Researcher: The target is a GST N-terminal domain-containing protein, possibly just one domain of it, and the binder is a 91-residue minibinder.

Target sequence: MESAETQSHVSIYTTPACHFCHMAKDFLKEKNISYTEYNVSEDQNKRAEMIDMTGQMGVPVIKIGDDIIIGFNEEKILELLNR

Starting binder: SLANLSKFERIAAKGMMKEFLKFAKKKGLTEVSVEEAKRLHEEMIEELKNGGENHYDPSMLELQKEMGEIVFAEAEEQGAENFLAFAARNQ

Predicted complex (target, then binder):
């Protein structure tokens, strides 16, 4: 377990119509996990960043520190946050 | 040519090619003409519409199609005989 000062930042790349993105945000809120949301339908720079990081255009993409989750995976999110 | 694309378009075109290579590998394909690649790309787009927990929004499906048109046109202009080799060196 790392020190309290090294808690990873959580970013989620979404579109407004994406129901799995809504599920992911609900999960993060329910677990009291702070996150930054990027709407990639409106933010071209963040859309490019997402595609460059993942080699694909699907959402959600969840970035936890330097680790990237493609799609909504509750177990993986919690695993990366507890490392 | 791909060199005339904006930075965003180059990133998106590379993403299209990476997805296509992944799709082709899943099907066990090693050589695909550009004409065959166009048909396979349409099949790939239909599968992306039905993705599990990873969703392609309509705007992203349209971007995928647009990048495909640009990439296939460039492959044709360069006389590529195997699209997979073209994509691998340009991704």
């Amino acid at each position: 377990m790392e020190s309290a000062e090294t808690q990873s930042h959580v970013s989620i790349y979404t579109t407004p119509a994406c129901h799995f993105c809504h599920m992911a945000k609900d999960f993060l809120k329910e677990k009291n996990i702070s996150y930054t949301e990027y709407n990639v339908s409106e933010d071209q720079n963040k859309r490019a960043e997402m595609i460059d990081m993942t080699g694909q255009m699907g959402v959600p993409v969840i970035k936890i520190g330097d680790d990237i989750i493609i799609g909504f995976n509750e177990e993986k999110i919690l695993e990366l946050l507890n490392r | 040519s791909l060199a005339n694309l904006s930075k965003f378009e180059r990133i998106a075109a590379k993403g299209m090619m990476k997805e296509f290579l992944k799709f082709a590998k899943k099907k066990g394909l090693t050589e695909v003409s550009v004409e065959e690649a166009k048909r396979l790309h349409e099949e790939m787009i239909e599968e992306l519409k039905n993705g599990g927990e990873n969703h392609y929004d309509p705007s992203m499906l349209e971007l995928q199609k647009e990048m495909g048109e640009i990439v296939f046109a460039e492959a044709e202009e360069q006389g590529a005989e195997n699209f997979l080799a073209f994509a691998a060196r340009n991704q």

Where do they meet?

Modeller: The site spans the target's loops around T15 to C18, V40 and G55 to P60, its helix from Q44 to T54, and nearby F20 and I70. The binder faces it with helices 1 and 3 and the loop preceding helix 3. Every structure and outcome here is predicted, and none is measured.

Researcher: Call the best binder at each point the parent sequence. Is it correct that the D57->N mutant outperforms it?

Modeller: No, it is predicted to underperform. In the binder's loop, D57 rests against target T15, while the asparagine mutant has no reliable pose. The two side chains are similar in size, so the negative charge may matter.

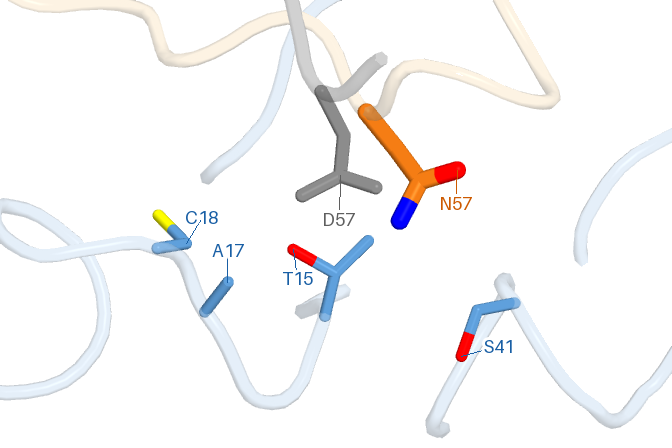
D57->N, with the old side chain gray, the new one orange, and target T15, A17, C18 and S41 blue. Only one of the repeated predictions is pictured each time, with dashes for its possible hydrogen bonds; the description keeps to bonds found in a majority of the models.

Researcher: Should I worry that N54->I might wreck binding?

Modeller: No, predicted binding improves greatly, and this becomes the parent sequence. The loop asparagine hydrogen-bonds to target Q56 and lies against G58 and I70. Isoleucine gives up that bond, keeps the other two contacts and adds target G71, suggesting this patch prefers a nonpolar partner. Binder Y56 also moves its hydrogen bond from the target's M57 backbone to Q56.

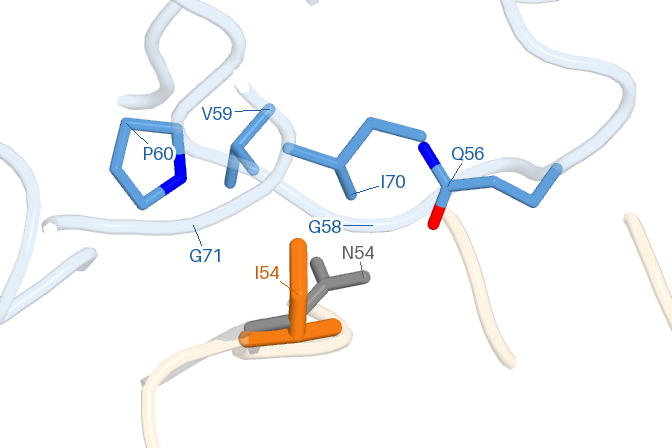
N54->I beside target Q56, G58, I70 and G71.

Researcher: Characterise the effect of F8->G/Q64->H.

Modeller: Neutral: predicted binding is about the same, and neither swap is kept. On helix 1, F8 covers target Q44, N45 and A48, whereas glycine only grazes A48. On helix 3, either residue at 64 meets target M57. The phenyl ring seems dispensable, unless the swaps offset each other.

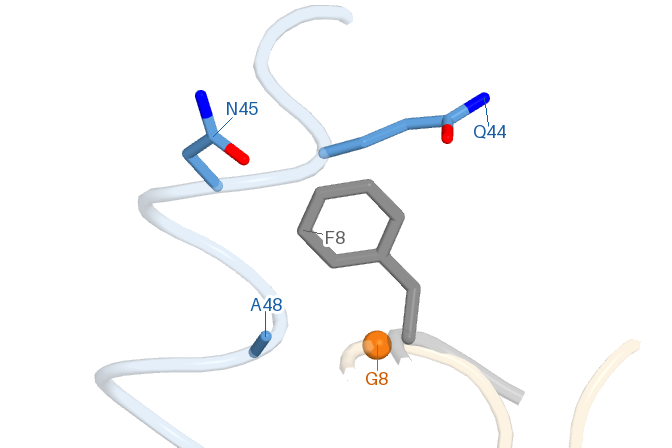
F8->G beside target Q44, N45 and A48.

Researcher: Does M60->V tighten or loosen the modelled complex?

Modeller: It loosens it greatly. M60 extends from helix 3 toward target V40 and R47, and with valine the binder cannot be placed with confidence. A short, branched side chain probably lacks the reach, and it also suits a helix less well.

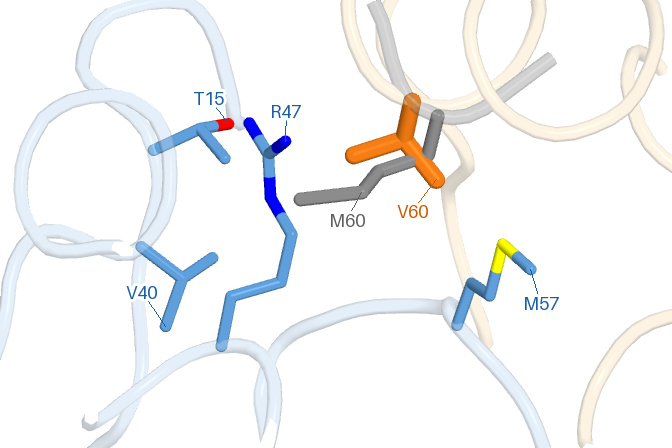
M60->V beside target V40, R47 and M57.

Researcher: Is it fair to say A12->P/L63->M beats the parent sequence?

Modeller: No, it is predicted to bind less well. Binder A12 brushes target I51 and M57, and proline settles against I51. At binder position 63, methionine keeps leucine's contact with target M57 and adds R47. Those contacts don't explain the loss. Proline may distort helix 1, but neither swap is isolated.

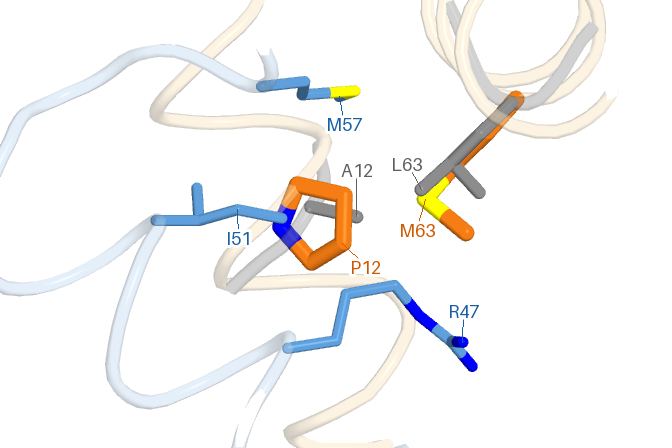
A12->P/L63->M beside target R47, I51 and M57.

Researcher: I'm worried I54->K might hurt binding. Should I be?

Modeller: Yes, binding is predicted to worsen sharply. Lysine hydrogen-bonds to target Q56 but loses isoleucine's packing against G58, I70 and G71. Asparagine makes a bond to Q56 too, so covering the nonpolar patch appears to be worth more.

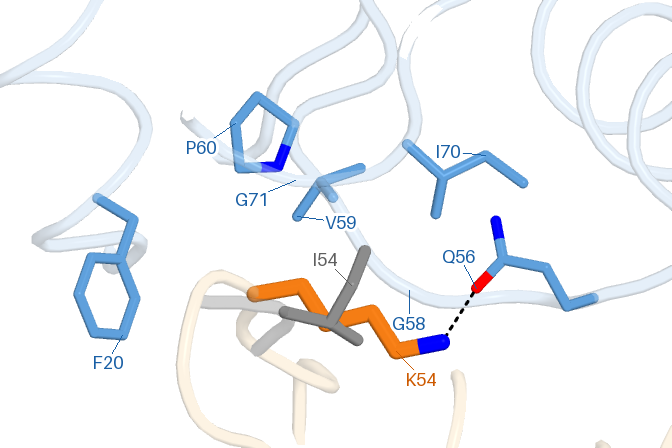
I54->K beside target Q56, G58, I70 and G71.

Researcher: How would you characterise F8->Y?

Modeller: Favourable: predicted binding improves, and the swap joins the parent sequence. Both rings lie against target Q44 and A48, but tyrosine trades N45 for R47, to which it also hydrogen-bonds. Its hydroxyl gives the ring a polar tip, though that doesn't establish the bond as the cause.

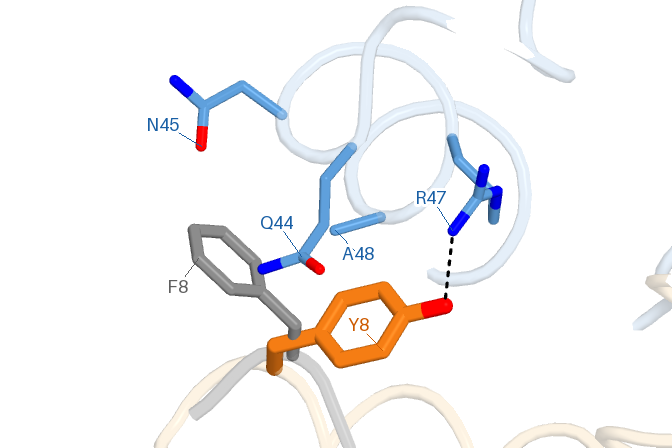
F8->Y beside target Q44, N45, R47 and A48.

Researcher: In the model, does L48->K tighten or loosen the complex?

Modeller: It loosens it substantially. Neither residue at this helix 2 position keeps in contact with the target, although binder Y8 shifts from target R47 to N45. Leucine may support the binder's own fold, but the interface offers no clear explanation.

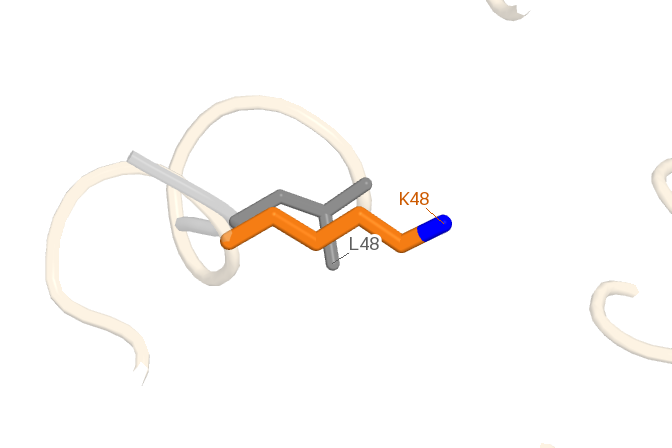
L48->K, with no target residue close enough to draw.

Researcher: Would I be correct that K65->I outperforms the parent sequence?

Modeller: No, it falls far short in the prediction. This helix 3 position has no lasting target contact either way. Binder Y8 again slips from target R47 to N45, and binder Y56's hydrogen bond returns from target Q56 to the M57 backbone. The effect is presumably indirect.

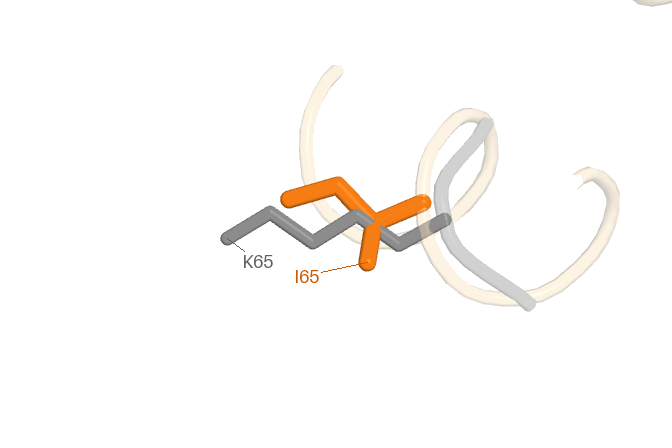
K65->I, with no target residue near enough to show.

Researcher: Is L63->Q a cause for concern?

Modeller: Yes, predicted binding is much weaker. L63 on helix 3 sits against target M57, and the glutamine mutant finds no dependable binding position. A polar amide is probably a poor partner for that greasy methionine.

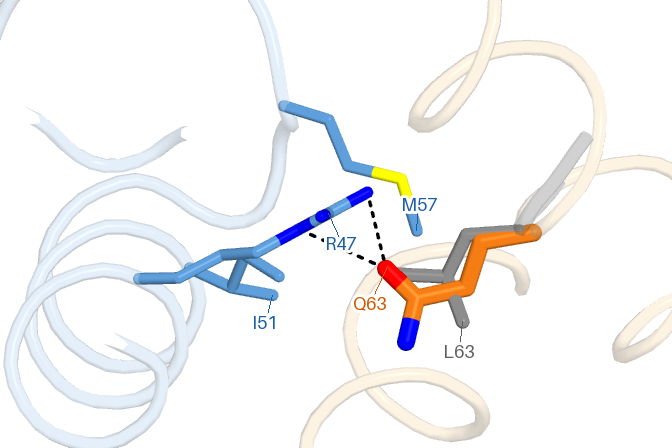
L63->Q beside target R47, I51 and M57.

Researcher: Describe the effect of N50->K/Q64->H.

Modeller: Favourable: computed binding improves, and both swaps are carried forward. Position 50 on helix 2 has no persistent target contact before or after, and histidine at 64 meets target M57 as glutamine does. The contacts leave the gain unexplained.

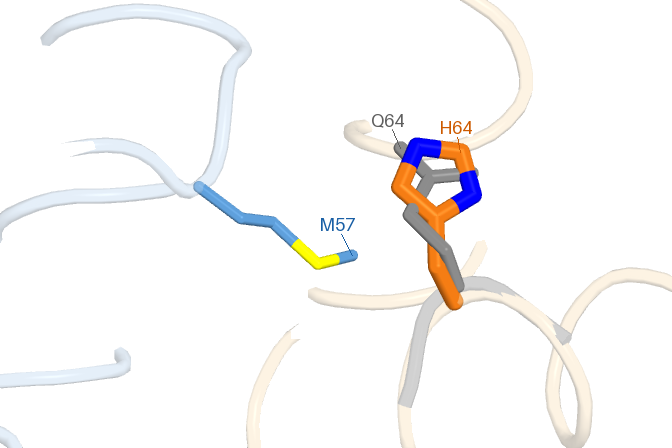
Q64->H beside target M57.

Researcher: Does the reversal, H64->Q, tighten or loosen the complex?

Modeller: Neither; the modelled complex is about as tight, so H64 stays. Both residues lean on target M57. Since this mutant retains K50, the preceding gain seems to come from N50->K, perhaps through charge or the binder's own structure.

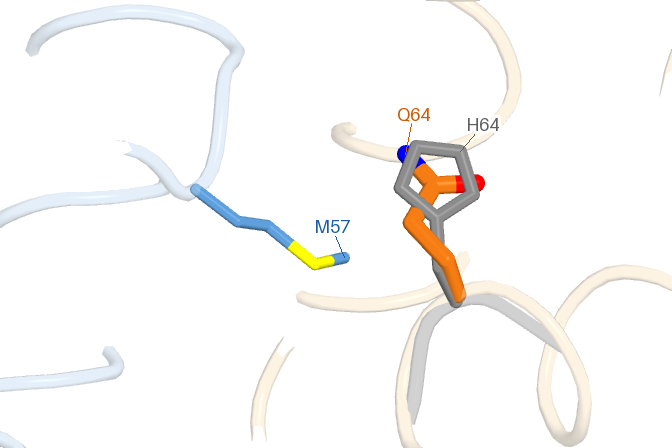
H64->Q beside target M57.

Researcher: Is it correct that I54->M/E62->K does better than the parent sequence?

Modeller: No, predicted performance is on par, and neither is adopted. Methionine keeps isoleucine's current contacts with target G58 and I70 and adds V59 and G71, while binder E53 loses target F20. Position 62 on helix 3 holds no stable target contact either way. Another nonpolar residue seems acceptable at 54, though the swaps could be compensating.

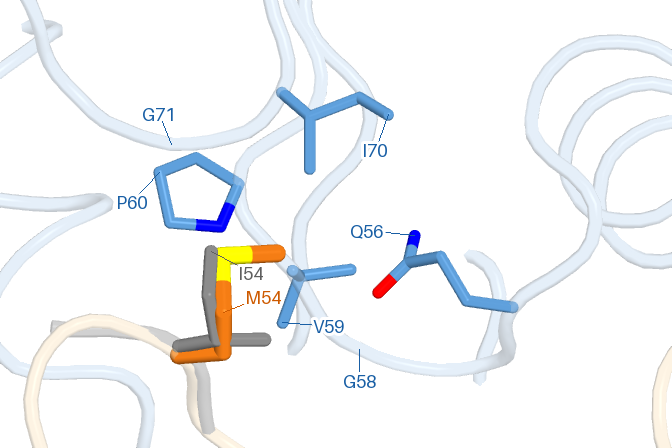
I54->M beside target G58, V59, I70 and G71.

Researcher: Should I fear that Y8->I spoils binding?

Modeller: No, it seems to leave predicted binding alone, and Y8 remains. Isoleucine still touches target Q44 and A48 but loses both the packing and the hydrogen bond with R47. That bond therefore looks unnecessary.

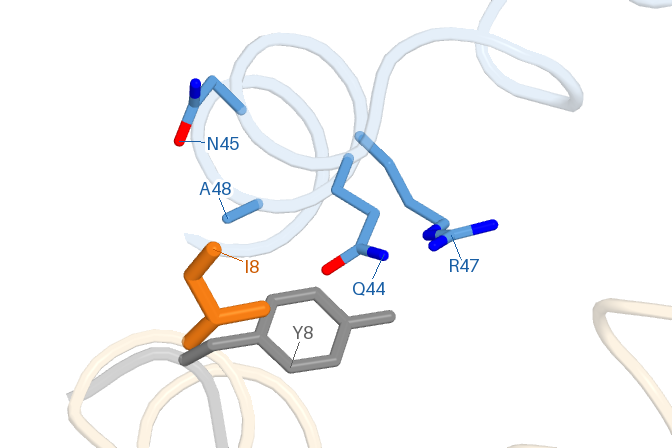
Y8->I beside target Q44, R47 and A48.

Researcher: What is the effect of E19->K?

Modeller: Unfavourable: predicted binding suffers. E19 on helix 1 lies against target Q56, while lysine only skims G55 and Q56. Binder Y8 moves from target R47 to N45, and binder E53 loses target F20. Reversing the charge may alter how helix 1 sits.

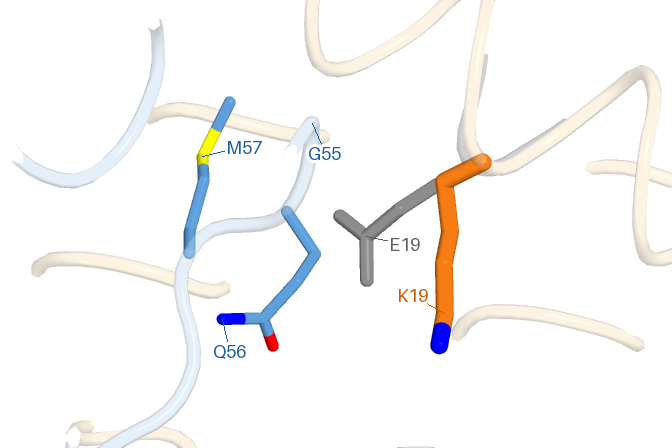
E19->K beside target G55, Q56 and M57.

Researcher: Is the modelled complex tighter or looser with M60->Q?

Modeller: Looser. Glutamine replaces methionine's packing against target V40 and R47 with a hydrogen bond to the M57 backbone. Binder L63 picks up target R47 as binder Y8 loses it. Taken with the valine mutant, this suggests position 60 needs both length and nonpolar character.

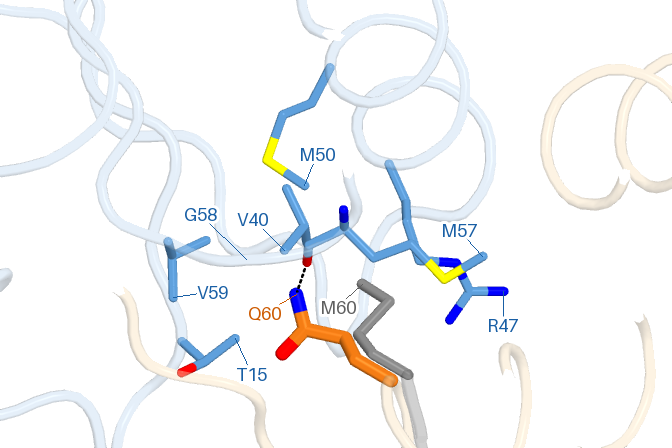
M60->Q beside target V40, R47 and M57.

Researcher: Can I say E19->V outperforms the parent sequence?

Modeller: No, it is predicted to underperform badly. Valine still meets target Q56, so that contact alone doesn't explain glutamate's advantage. Binder Y8 swings from target R47 to N45, and binder Y56 gains a bond to the target's M57 backbone. Both replacements at 19 remove a negative charge, which may be the shared cost.

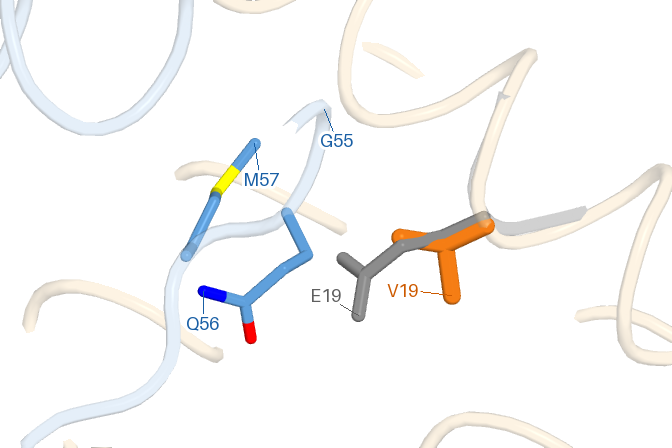
E19->V beside target G55, Q56 and M57.

Researcher: I'm worried E53->L/H55->L might wreck binding. Should I be?

Modeller: Yes, a large drop is predicted. Yet in the binder's loop, L53 still touches target F20, and L55 keeps histidine's contact with target C18 and its backbone hydrogen bond to V59. The packing against V59 disappears, binder K18 leaves target G55, and binder Y8 shifts from target R47 to N45. Either swap could be responsible.

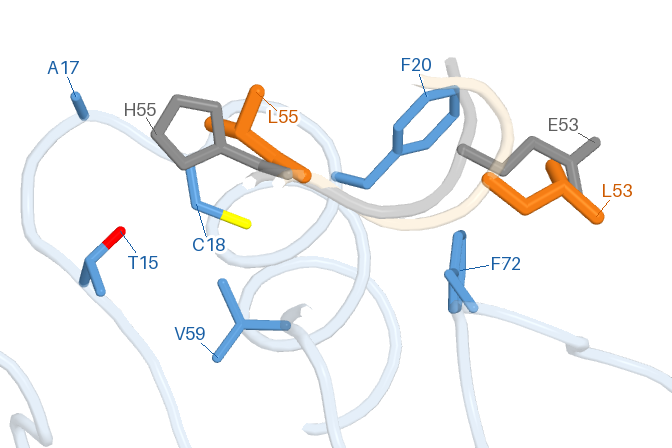
E53->L/H55->L beside target C18, F20 and V59.

Researcher: Which design is best overall?

Modeller: The one carrying F8->Y/N50->K/N54->I/Q64->H. It is predicted to bind far better than the start, with a confidently modelled interface.

Final binder: SLANLSKYERIAAKGMMKEFLKFAKKKGLTEVSVEEAKRLHEEMIEELKKGGEIHYDPSMLELHKEMGEIVFAEAEEQGAENFLAFAARNQ

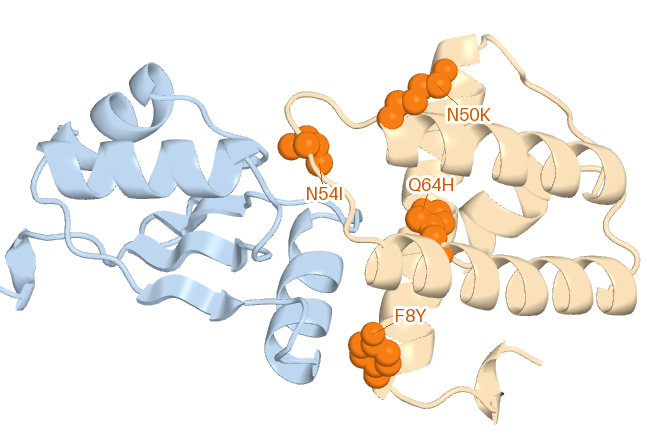
The final complex, with the target pale blue, the binder pale orange, and side chains that differ from the start as orange spheres.

Researcher: What does this target want from a binder?

Modeller: The predictions favour nonpolar side chains at three binder positions: isoleucine, or perhaps methionine, at 54 against target G58 and I70, a long methionine at 60 against target V40 and R47, and leucine at 63 against target M57. They also favour keeping binder E19, D57 and the E53 and H55 pair, with the backbone at 55 bonded to target V59. Binder position 8 is more tolerant, with tyrosine and isoleucine comparable, and 64 accepts glutamine or histidine.

They disfavour trading nonpolar packing for a hydrogen bond at 54 or 60, shortening 60, making 63 polar, and possibly putting proline in helix 1. Away from the interface, they favour L48, K50 and K65 in the binder, so a residue that doesn't touch the target is not automatically free to change.